Client: My target is a ferrous iron transporter FeoA-like domain-containing protein from Chloroflexota: MIPVAVMNLSMAASGEKVRMVSIQGGHELRKRLADLGLNIGEEVYVIQVACDGPMLLGVKDSRLAIGRGMAHKIMVEPA

My starting binder is this nanobody: QWQLVESGGGLVQAGGSLRLSCTASGFTISSYYMAWYRQTAGNEREWVAFISRSGSASYAKSVKGRFTISRDNAKNTVYLQMNSLKPEDTAVYYCATYVPDPDGIEVPGYWGQGTPVTVSS

Backbone model:
């Protein structure tokens, strides 16, 4: 097992600051995320993670909520 | 049509309290995440508080411990209880509904017209 700094966004905890590494999805998904400020290399602050709820994220001036399934498609590293 | 109407703003002295209300029409808030934002002149809207469909709340650092967001789905209304108000809380307060999208990304998509709050020393 090799230690890896990269993780699914779904594994991040409330209060963590992470950086976008990659997106598991097609061109249309990546474009939509980019339009919302979720670009590769961008810092993302995890505001809230609820057991049965979405992840509330802060990206620059944007506050967005994403489902846990979508969070699995986004790879991040500690910022 | 979907509308959000904020009320309860006004002039209050520092240390005082106000309760803001946001009543929705044209839809039921029970299916939606709701939030409060505020805006001062020359600045972009600042997130203040968020409440999930199930009632889980989150707050900006600057208001945590002083403000409480709540929802009453039966009245189709979201509240912001603001205690221990400071002059820096002076702003126009906006209610927002997060709008679902097919990929499970939700962002604020409907906004009220805002209710002004002035906190004097």
């Amino acid at each position: 097992m090799i230690p890896v700094a990269v993780m699914n966004l779904s594994m991040a905890a409330s209060g963590e600051k992470v950086r976008m590494v990659s997106i598991q999805g097609g061109h249309e998904l990546r474009k939509r995320l980019a339009d919302l400020g979720l670009n590769i290399g961008e810092e993302v602050y995890v505001i809230q993670v609820a057991c049965d709820g979405p992840m509330l994220l802060g990206v620059k001036d944007s506050r967005l909520a994403i489902g846990r399934g979508m969070a699995h498609k986004i790879m991040v590293e500690p910022a | 049509q979907w509308q959000l109407v904020e009320s309860g703003g006004g002039l209050v002295q520092a240390g005082g309290s106000l309760r803001l209300s946001c009543t929705a029409s044209g839809f039921t808030i029970s299916s939606y995440y709701m939030a409060w934002y505020r805006q001062t002149a020359g600045n972009e809207r600042e997130w203040v508080a968020f409440i999930s469909r199930s009632g889980s709340a989150s707050y900006a650092k600057s208001v945590k411990g002083r403000f409480t967001i709540s929802r009453d789905n039966a009245k189709n209304t979201v509240y912001l209880q603001m205690n221990s108000l400071k002059p820096e809380d002076t702003a126009v307060y906006y209610c927002a509904t997060y709008v679902p999208d097919p990929d499970g990304i939700e962002v604020p998509g409907y906004w009220g017209q805002g209710t002004p709050v002035t906190v004097s020393s």

Where do they meet?

Consultant: With each chain numbered sequentially, the binder's CDR3 runs along the target strand around Ala65 and reaches helical residues including Arg32, Leu33, Leu36 and Met70. CDR2 and framework Trp47 cover the target's Ile47, Gln48, Leu56 and Arg63. All structures and binding effects here are model predictions, not experimental findings.

Client: Taking that nanobody as the parent sequence, what does p.Phe50Gln do?

Consultant: It is predicted to bind more weakly. The binder's Phe50, in CDR2, rests against target Leu56, and with glutamine the complex cannot be placed reliably. A polar amide is probably a poor partner for that leucine.

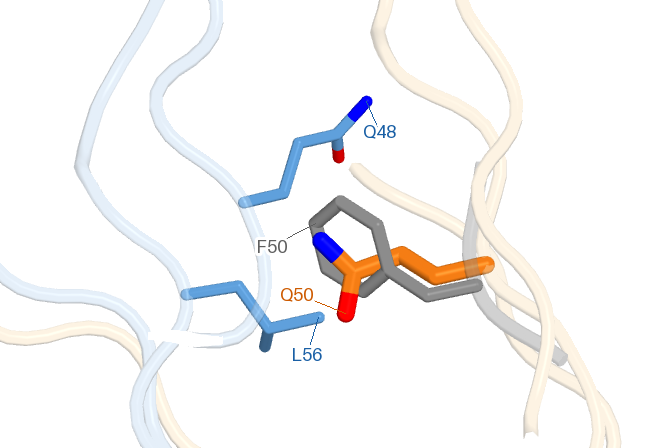
The p.Phe50Gln site, with the old side chain gray, the new one orange, and target Gln48 and Leu56 blue. Only one of the repeated predictions is pictured each time, with dashes for its possible hydrogen bonds; the description keeps to bonds found in a majority of the models.

Client: And p.Phe50Tyr at the same position?

Consultant: That design is about level with the parent sequence, which stays. Tyrosine keeps an aromatic ring against target Leu56, and its hydroxyl seems to make little difference.

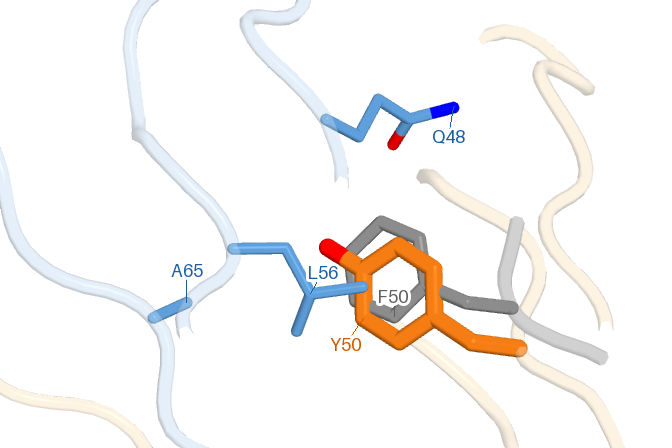
Binder p.Phe50Tyr beside target Gln48, Leu56 and Ala65.

Client: What about p.Phe50Ile/p.Ile105Gln?

Consultant: The pair is inferior by the score. Besides changing the partner of target Leu56, it puts a polar group where CDR3 Ile105 nestles among target Leu33, Leu36, Ile66 and Met70. Burying an amide there could be costly, but the modelled complex is uncertain and this design alone cannot separate the mutations.

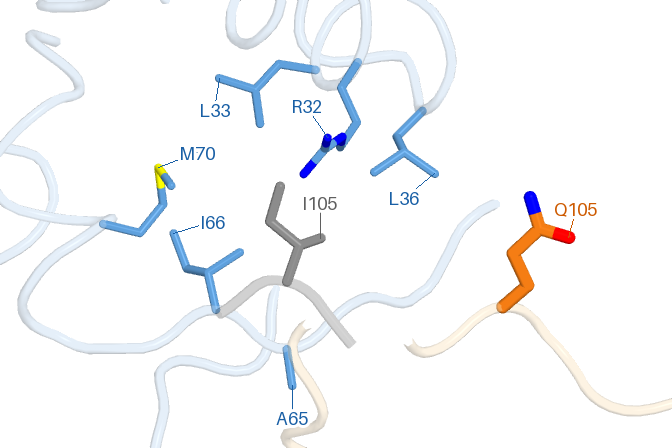
Binder p.Ile105Gln, overlaid on the parent pose, among target Leu33, Leu36, Ile66 and Met70.

Client: How does p.Tyr33Trp/p.Val107Trp fare?

Consultant: Weaker binding is predicted. In the parent sequence, CDR1 Tyr33 lies against target Pro54 and Ala65, while CDR3 Val107 meets target Leu36. Either tryptophan might be too bulky, though there is no dependable structure to show it.

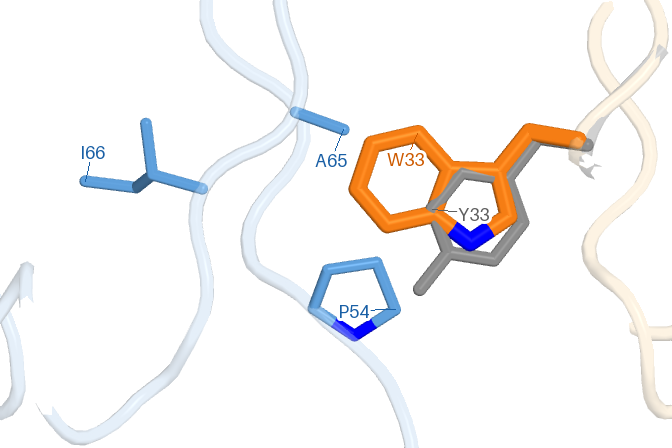
Binder p.Tyr33Trp, superimposed on the parent pose, near target Pro54, Ala65 and Ile66.

Client: What happens with p.Tyr33Asp/p.Tyr98Phe/p.Asp103Tyr?

Consultant: The score is essentially unchanged, so the parent sequence stands. Binder Asp33 only grazes target Pro54 and Ala65. In CDR3, Phe98 loses the hydrogen bond to the backbone of target Arg63 but adds contact with Leu56. Binder Tyr103 trades a salt bridge to target Arg32 and contact with Met70 for packing against Glu28, Leu29 and Arg32. Gains and losses may cancel.

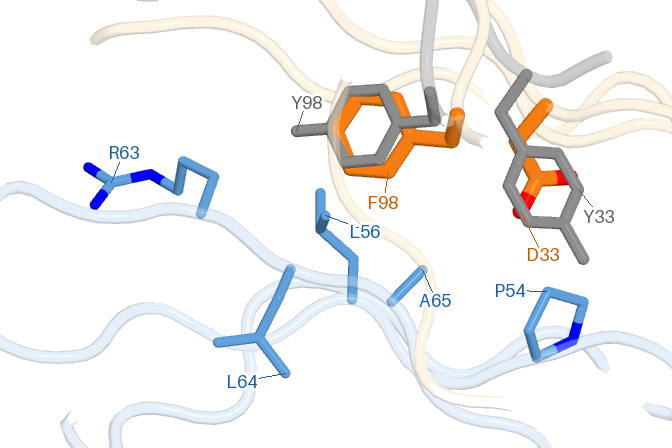
Binder p.Tyr98Phe and p.Tyr33Asp with target Pro54, Leu56, Arg63, Leu64 and Ala65.

Client: Does p.Ser56Thr change anything?

Consultant: Predicted binding stays about the same, and the mutation is not kept. CDR2 Ser56 just brushes target Gln48, and threonine finds no lasting contact. The hydrogen bond from binder Tyr98 to the backbone of target Arg63 also disappears, apparently at little cost.

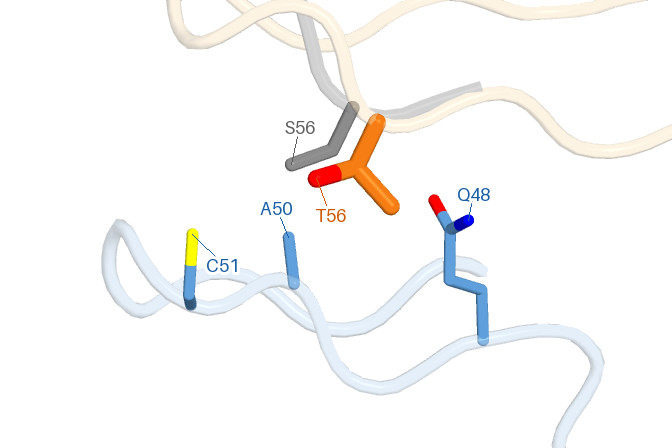
Binder p.Ser56Thr near target Gln48, Ala50 and Cys51.

Client: What does p.Tyr33Pro give?

Consultant: A design that is inferior by the score. The aromatic ring against target Pro54 and Ala65 is gone, and no trustworthy binding arrangement emerges. Proline restricts the backbone and lacks an amide hydrogen, so it may distort CDR1.

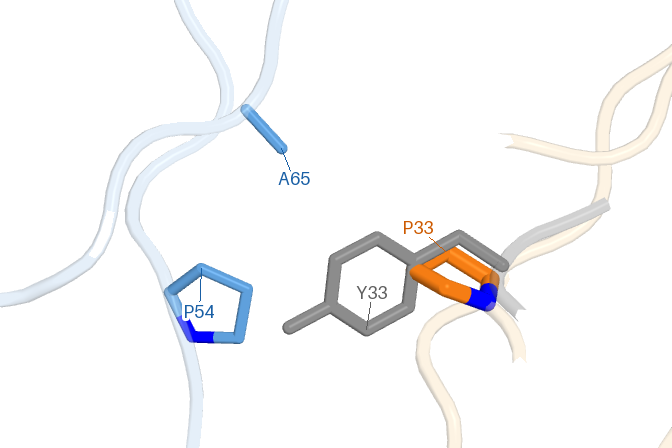
Binder p.Tyr33Pro beside target Pro54 and Ala65.

Client: And p.Asp101Phe, in CDR3?

Consultant: It roughly ties with the parent sequence and is set aside. The salt bridge to target Arg32 gives way to a ring lying against Arg32 and Leu36. Binder Pro102 also gains contact with that arginine, while binder Ile105 loses target Leu33. Nonpolar packing seems able to stand in for the charge pair.

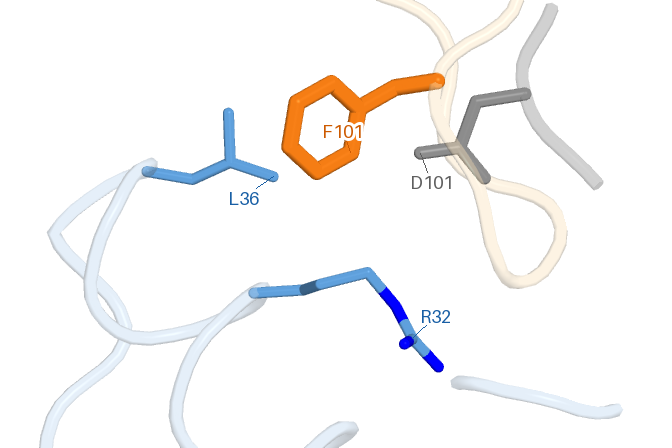
Binder p.Asp101Phe with target Arg32 and Leu36.

Client: How about p.Tyr33Arg/p.Asp103Phe/p.Ile105Gln?

Consultant: This design is predicted to bind more weakly. It alters the partners of target Pro54, Arg32 and the hydrophobic patch around Leu36 at once, and its new contacts cannot be read with confidence. It shares p.Ile105Gln with an earlier inferior design, which makes that mutation a suspect.

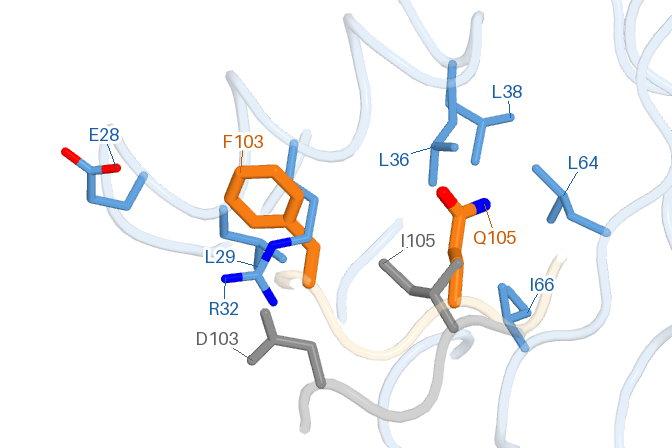
Binder p.Asp103Phe and p.Ile105Gln, overlaid on the parent pose, with target Glu28, Leu29, Arg32, Leu36 and Ile66.

Client: What comes of p.Asp101Ser/p.Gly104Trp?

Consultant: By the score, it is inferior. Serine cannot keep the salt bridge to target Arg32, and tryptophan replaces a CDR3 glycine whose backbone hydrogen-bonds to that of target Gly67. So close an approach may leave little room for a side chain, but the pose is uncertain and neither mutation is isolated.

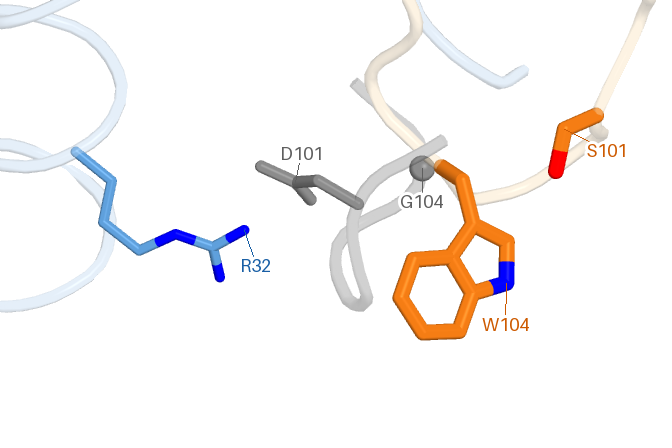
Binder p.Gly104Trp and p.Asp101Ser near target Arg32.

Client: What does p.Phe50Ile do on its own?

Consultant: It makes no real difference to the score, so Phe50 stays. Isoleucine still covers target Leu56, suggesting that a ring is optional. Binder Glu44 also no longer sits near the like-charged target Asp61, without evident benefit. This points to p.Ile105Gln as the main liability in p.Phe50Ile/p.Ile105Gln.

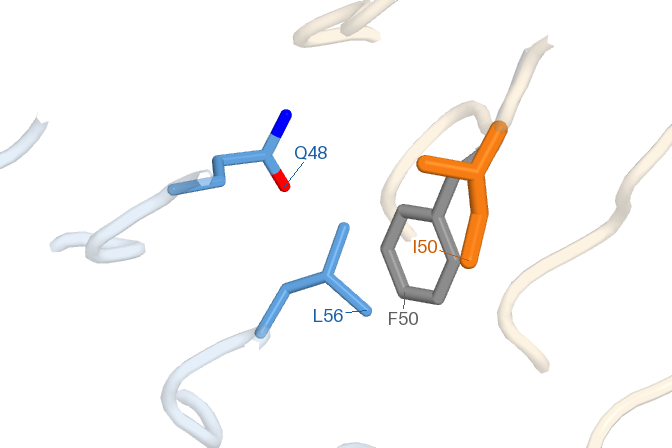
Binder p.Phe50Ile beside target Gln48 and Leu56.

Client: How does p.Ser54Arg/p.Asp103Phe compare?

Consultant: It is predicted to bind more tightly and becomes the parent sequence. In CDR2, Arg54 lightly touches target Asp52, where serine had no stable partner. Binder Phe103 gives up the salt bridge and lies along target Glu28, Leu29 and Arg32, while the backbone bond from binder Gly104 to target Gly67 is lost. Both covering the helix with a ring and bringing opposite charges together could help, so neither mutation gets sole credit.

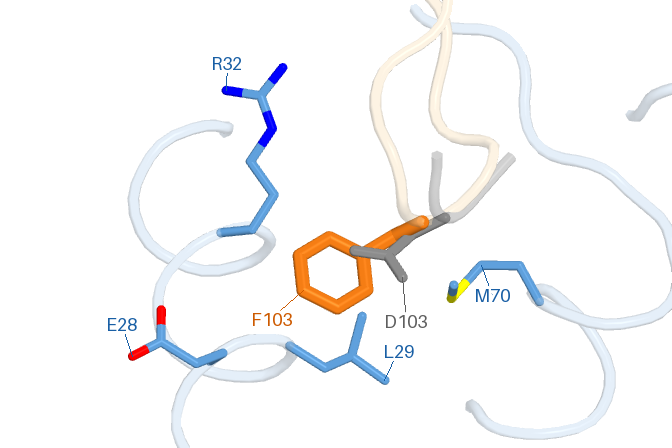
Binder p.Asp103Phe with target Glu28, Leu29, Arg32 and Met70.

Client: From there, what about p.Tyr59Asn/p.Tyr98Leu/p.Phe103Trp?

Consultant: That combination is inferior by the score. CDR2 position 59 has no persistent target contact either way. Binder Tyr98 rests on target Leu64, whereas Leu98 only skims Ala65. Binder Trp103 keeps the helix contacts and adds target Met70. Losing the ring at 98 is a plausible cause, though the other mutations may contribute.

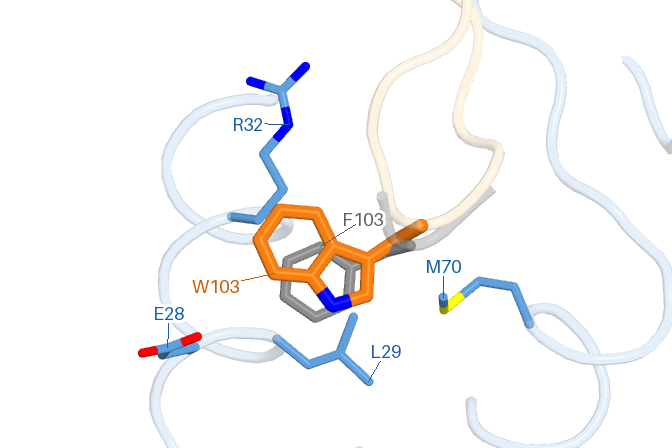
Binder p.Phe103Trp against target Glu28, Leu29, Arg32 and Met70.

Client: And p.Tyr33Ile?

Consultant: It is superior by the score and is carried forward. Binder Tyr33 sits against target Pro54, while isoleucine makes only glancing contact with Pro54 and Ala65. Binder Val107 also loses its packing against target Leu64. These contacts do not explain the gain.

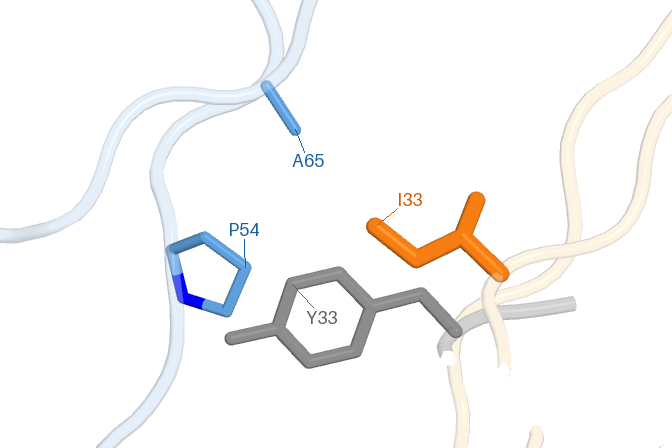
Binder p.Tyr33Ile near target Pro54 and Ala65.

Client: What is the result of p.Ile33Phe/p.Tyr98Val?

Consultant: The design is predicted to bind far more weakly. Binder Tyr98 contacts target Arg63 and Leu64 and hydrogen-bonds to the Arg63 backbone, and valine is probably too short to replace it. A ring also returns to binder position 33. With no reliable pose, the blame cannot be divided.

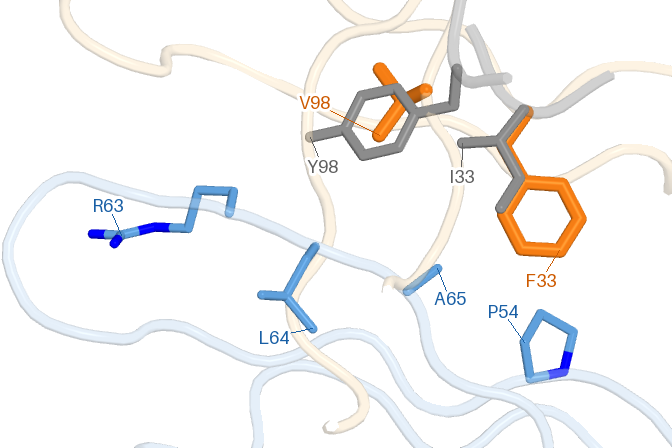
Binder p.Tyr98Val and p.Ile33Phe, laid over the parent pose, with target Pro54, Arg63, Leu64 and Ala65.

Client: How does p.Phe103Tyr/p.Glu106Tyr/p.Val107Thr do?

Consultant: Tighter binding is predicted, and all three CDR3 mutations enter the parent sequence. Binder Tyr106 keeps the backbone hydrogen bond and packing with target Ala65 and extends to Pro54. Binder Tyr103 holds target Leu29 and Arg32 but lets go of Glu28 and Met70, while Thr107 stays as peripheral as valine. Elsewhere, binder Arg54 settles against target Asp52, and binder Gly104 regains its bond to target Gly67. A ring against proline is an appealing explanation, but it is not tested alone.

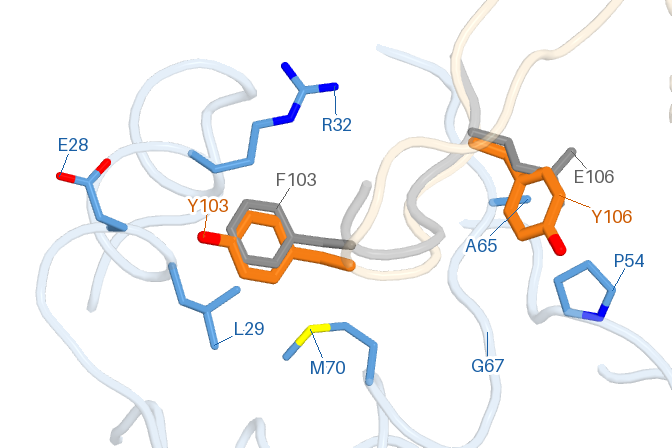
Binder p.Phe103Tyr and p.Glu106Tyr with target Leu29, Arg32, Pro54, Ala65 and Gly67.

Client: What about p.Phe50Met/p.Tyr103Asn/p.Gly104Leu?

Consultant: It is far inferior by the score. Binder Met50 keeps target Leu56 but loses Gln48. Binder Asn103 touches target Leu29 and Met70 but no longer Arg32, and binder Leu104 retains the backbone bond to target Gly67. Losing two rings or straining the loop at the former glycine might matter, though the contact changes look modest for so large a drop.

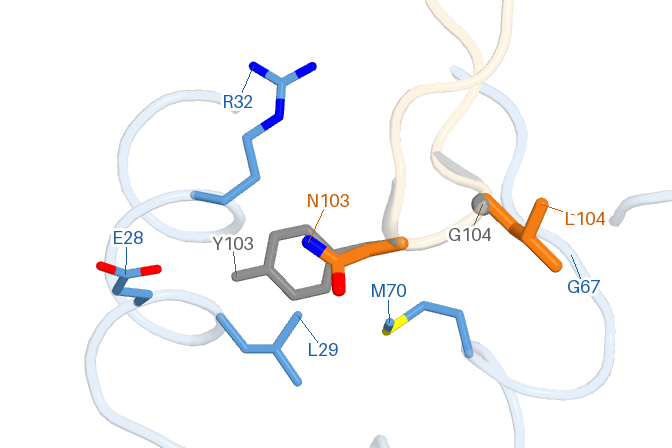
Binder p.Tyr103Asn and p.Gly104Leu near target Leu29, Arg32, Gly67 and Met70.

Client: And p.Ser52Gln, in CDR2?

Consultant: This one is predicted to bind more tightly and is kept. Binder Ser52 has no consistent contact, whereas glutamine hydrogen-bonds to target Gln48 and the Pro54 backbone and lies against target Asp52 and Gly53. Binder Phe50 also gains contact with target Ala65. The longer side chain apparently spans a gap that serine cannot.

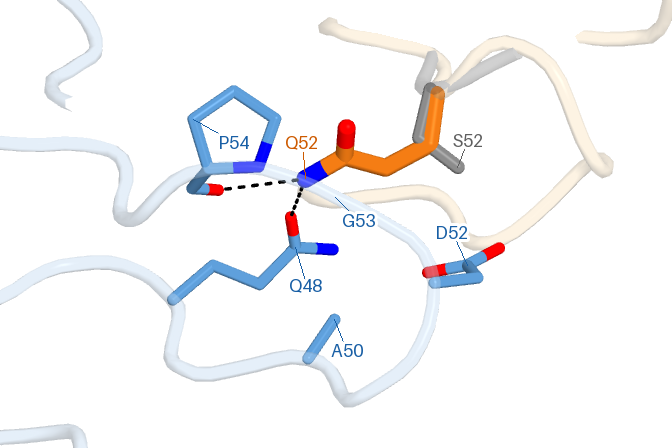
Binder p.Ser52Gln among target Gln48, Asp52, Gly53 and Pro54.

Client: Which design is best overall?

Consultant: The one carrying p.Tyr33Ile/p.Ser52Gln/p.Ser54Arg/p.Asp103Tyr/p.Glu106Tyr/p.Val107Thr. It is far superior to the start by the score, and its interface is modelled with confidence. Its sequence is: QWQLVESGGGLVQAGGSLRLSCTASGFTISSYIMAWYRQTAGNEREWVAFIQRRGSASYAKSVKGRFTISRDNAKNTVYLQMNSLKPEDTAVYYCATYVPDPYGIYTPGYWGQGTPVTVSS

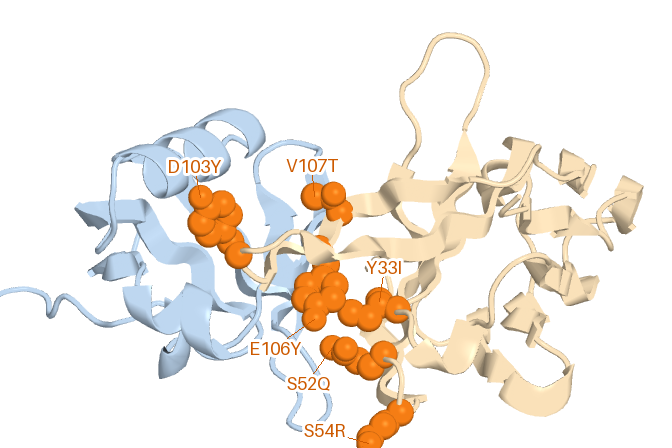
The final complex, with the target pale blue, the binder pale orange and side chains that differ from the start as orange spheres.

Client: So what does this target want from a binder?

Consultant: The predictions favor a hydrophobic centre with hydrogen bonds around it. Binder Ile105 covers target Leu33 and Leu36, while binder Trp47 and position 50 cover target Leu56, with phenylalanine, tyrosine or isoleucine all serving at 50. A ring at binder position 98 appears to suit the strand around target Leu64, and the backbone at binder positions 104 and 106 pairs with target Gly67 and Ala65.

Single mutations support isoleucine at binder position 33 and glutamine at 52, the latter reaching target Gln48 and the neighbouring loop. Arginine at 54, phenylalanine or tyrosine at 103 and tyrosine at 106 have support only in combinations. The predictions argue against proline at 33, glutamine at 50 and probably glutamine at 105. Less certainly, they also disfavor an aliphatic residue at 98 or a bulky replacement for Gly104.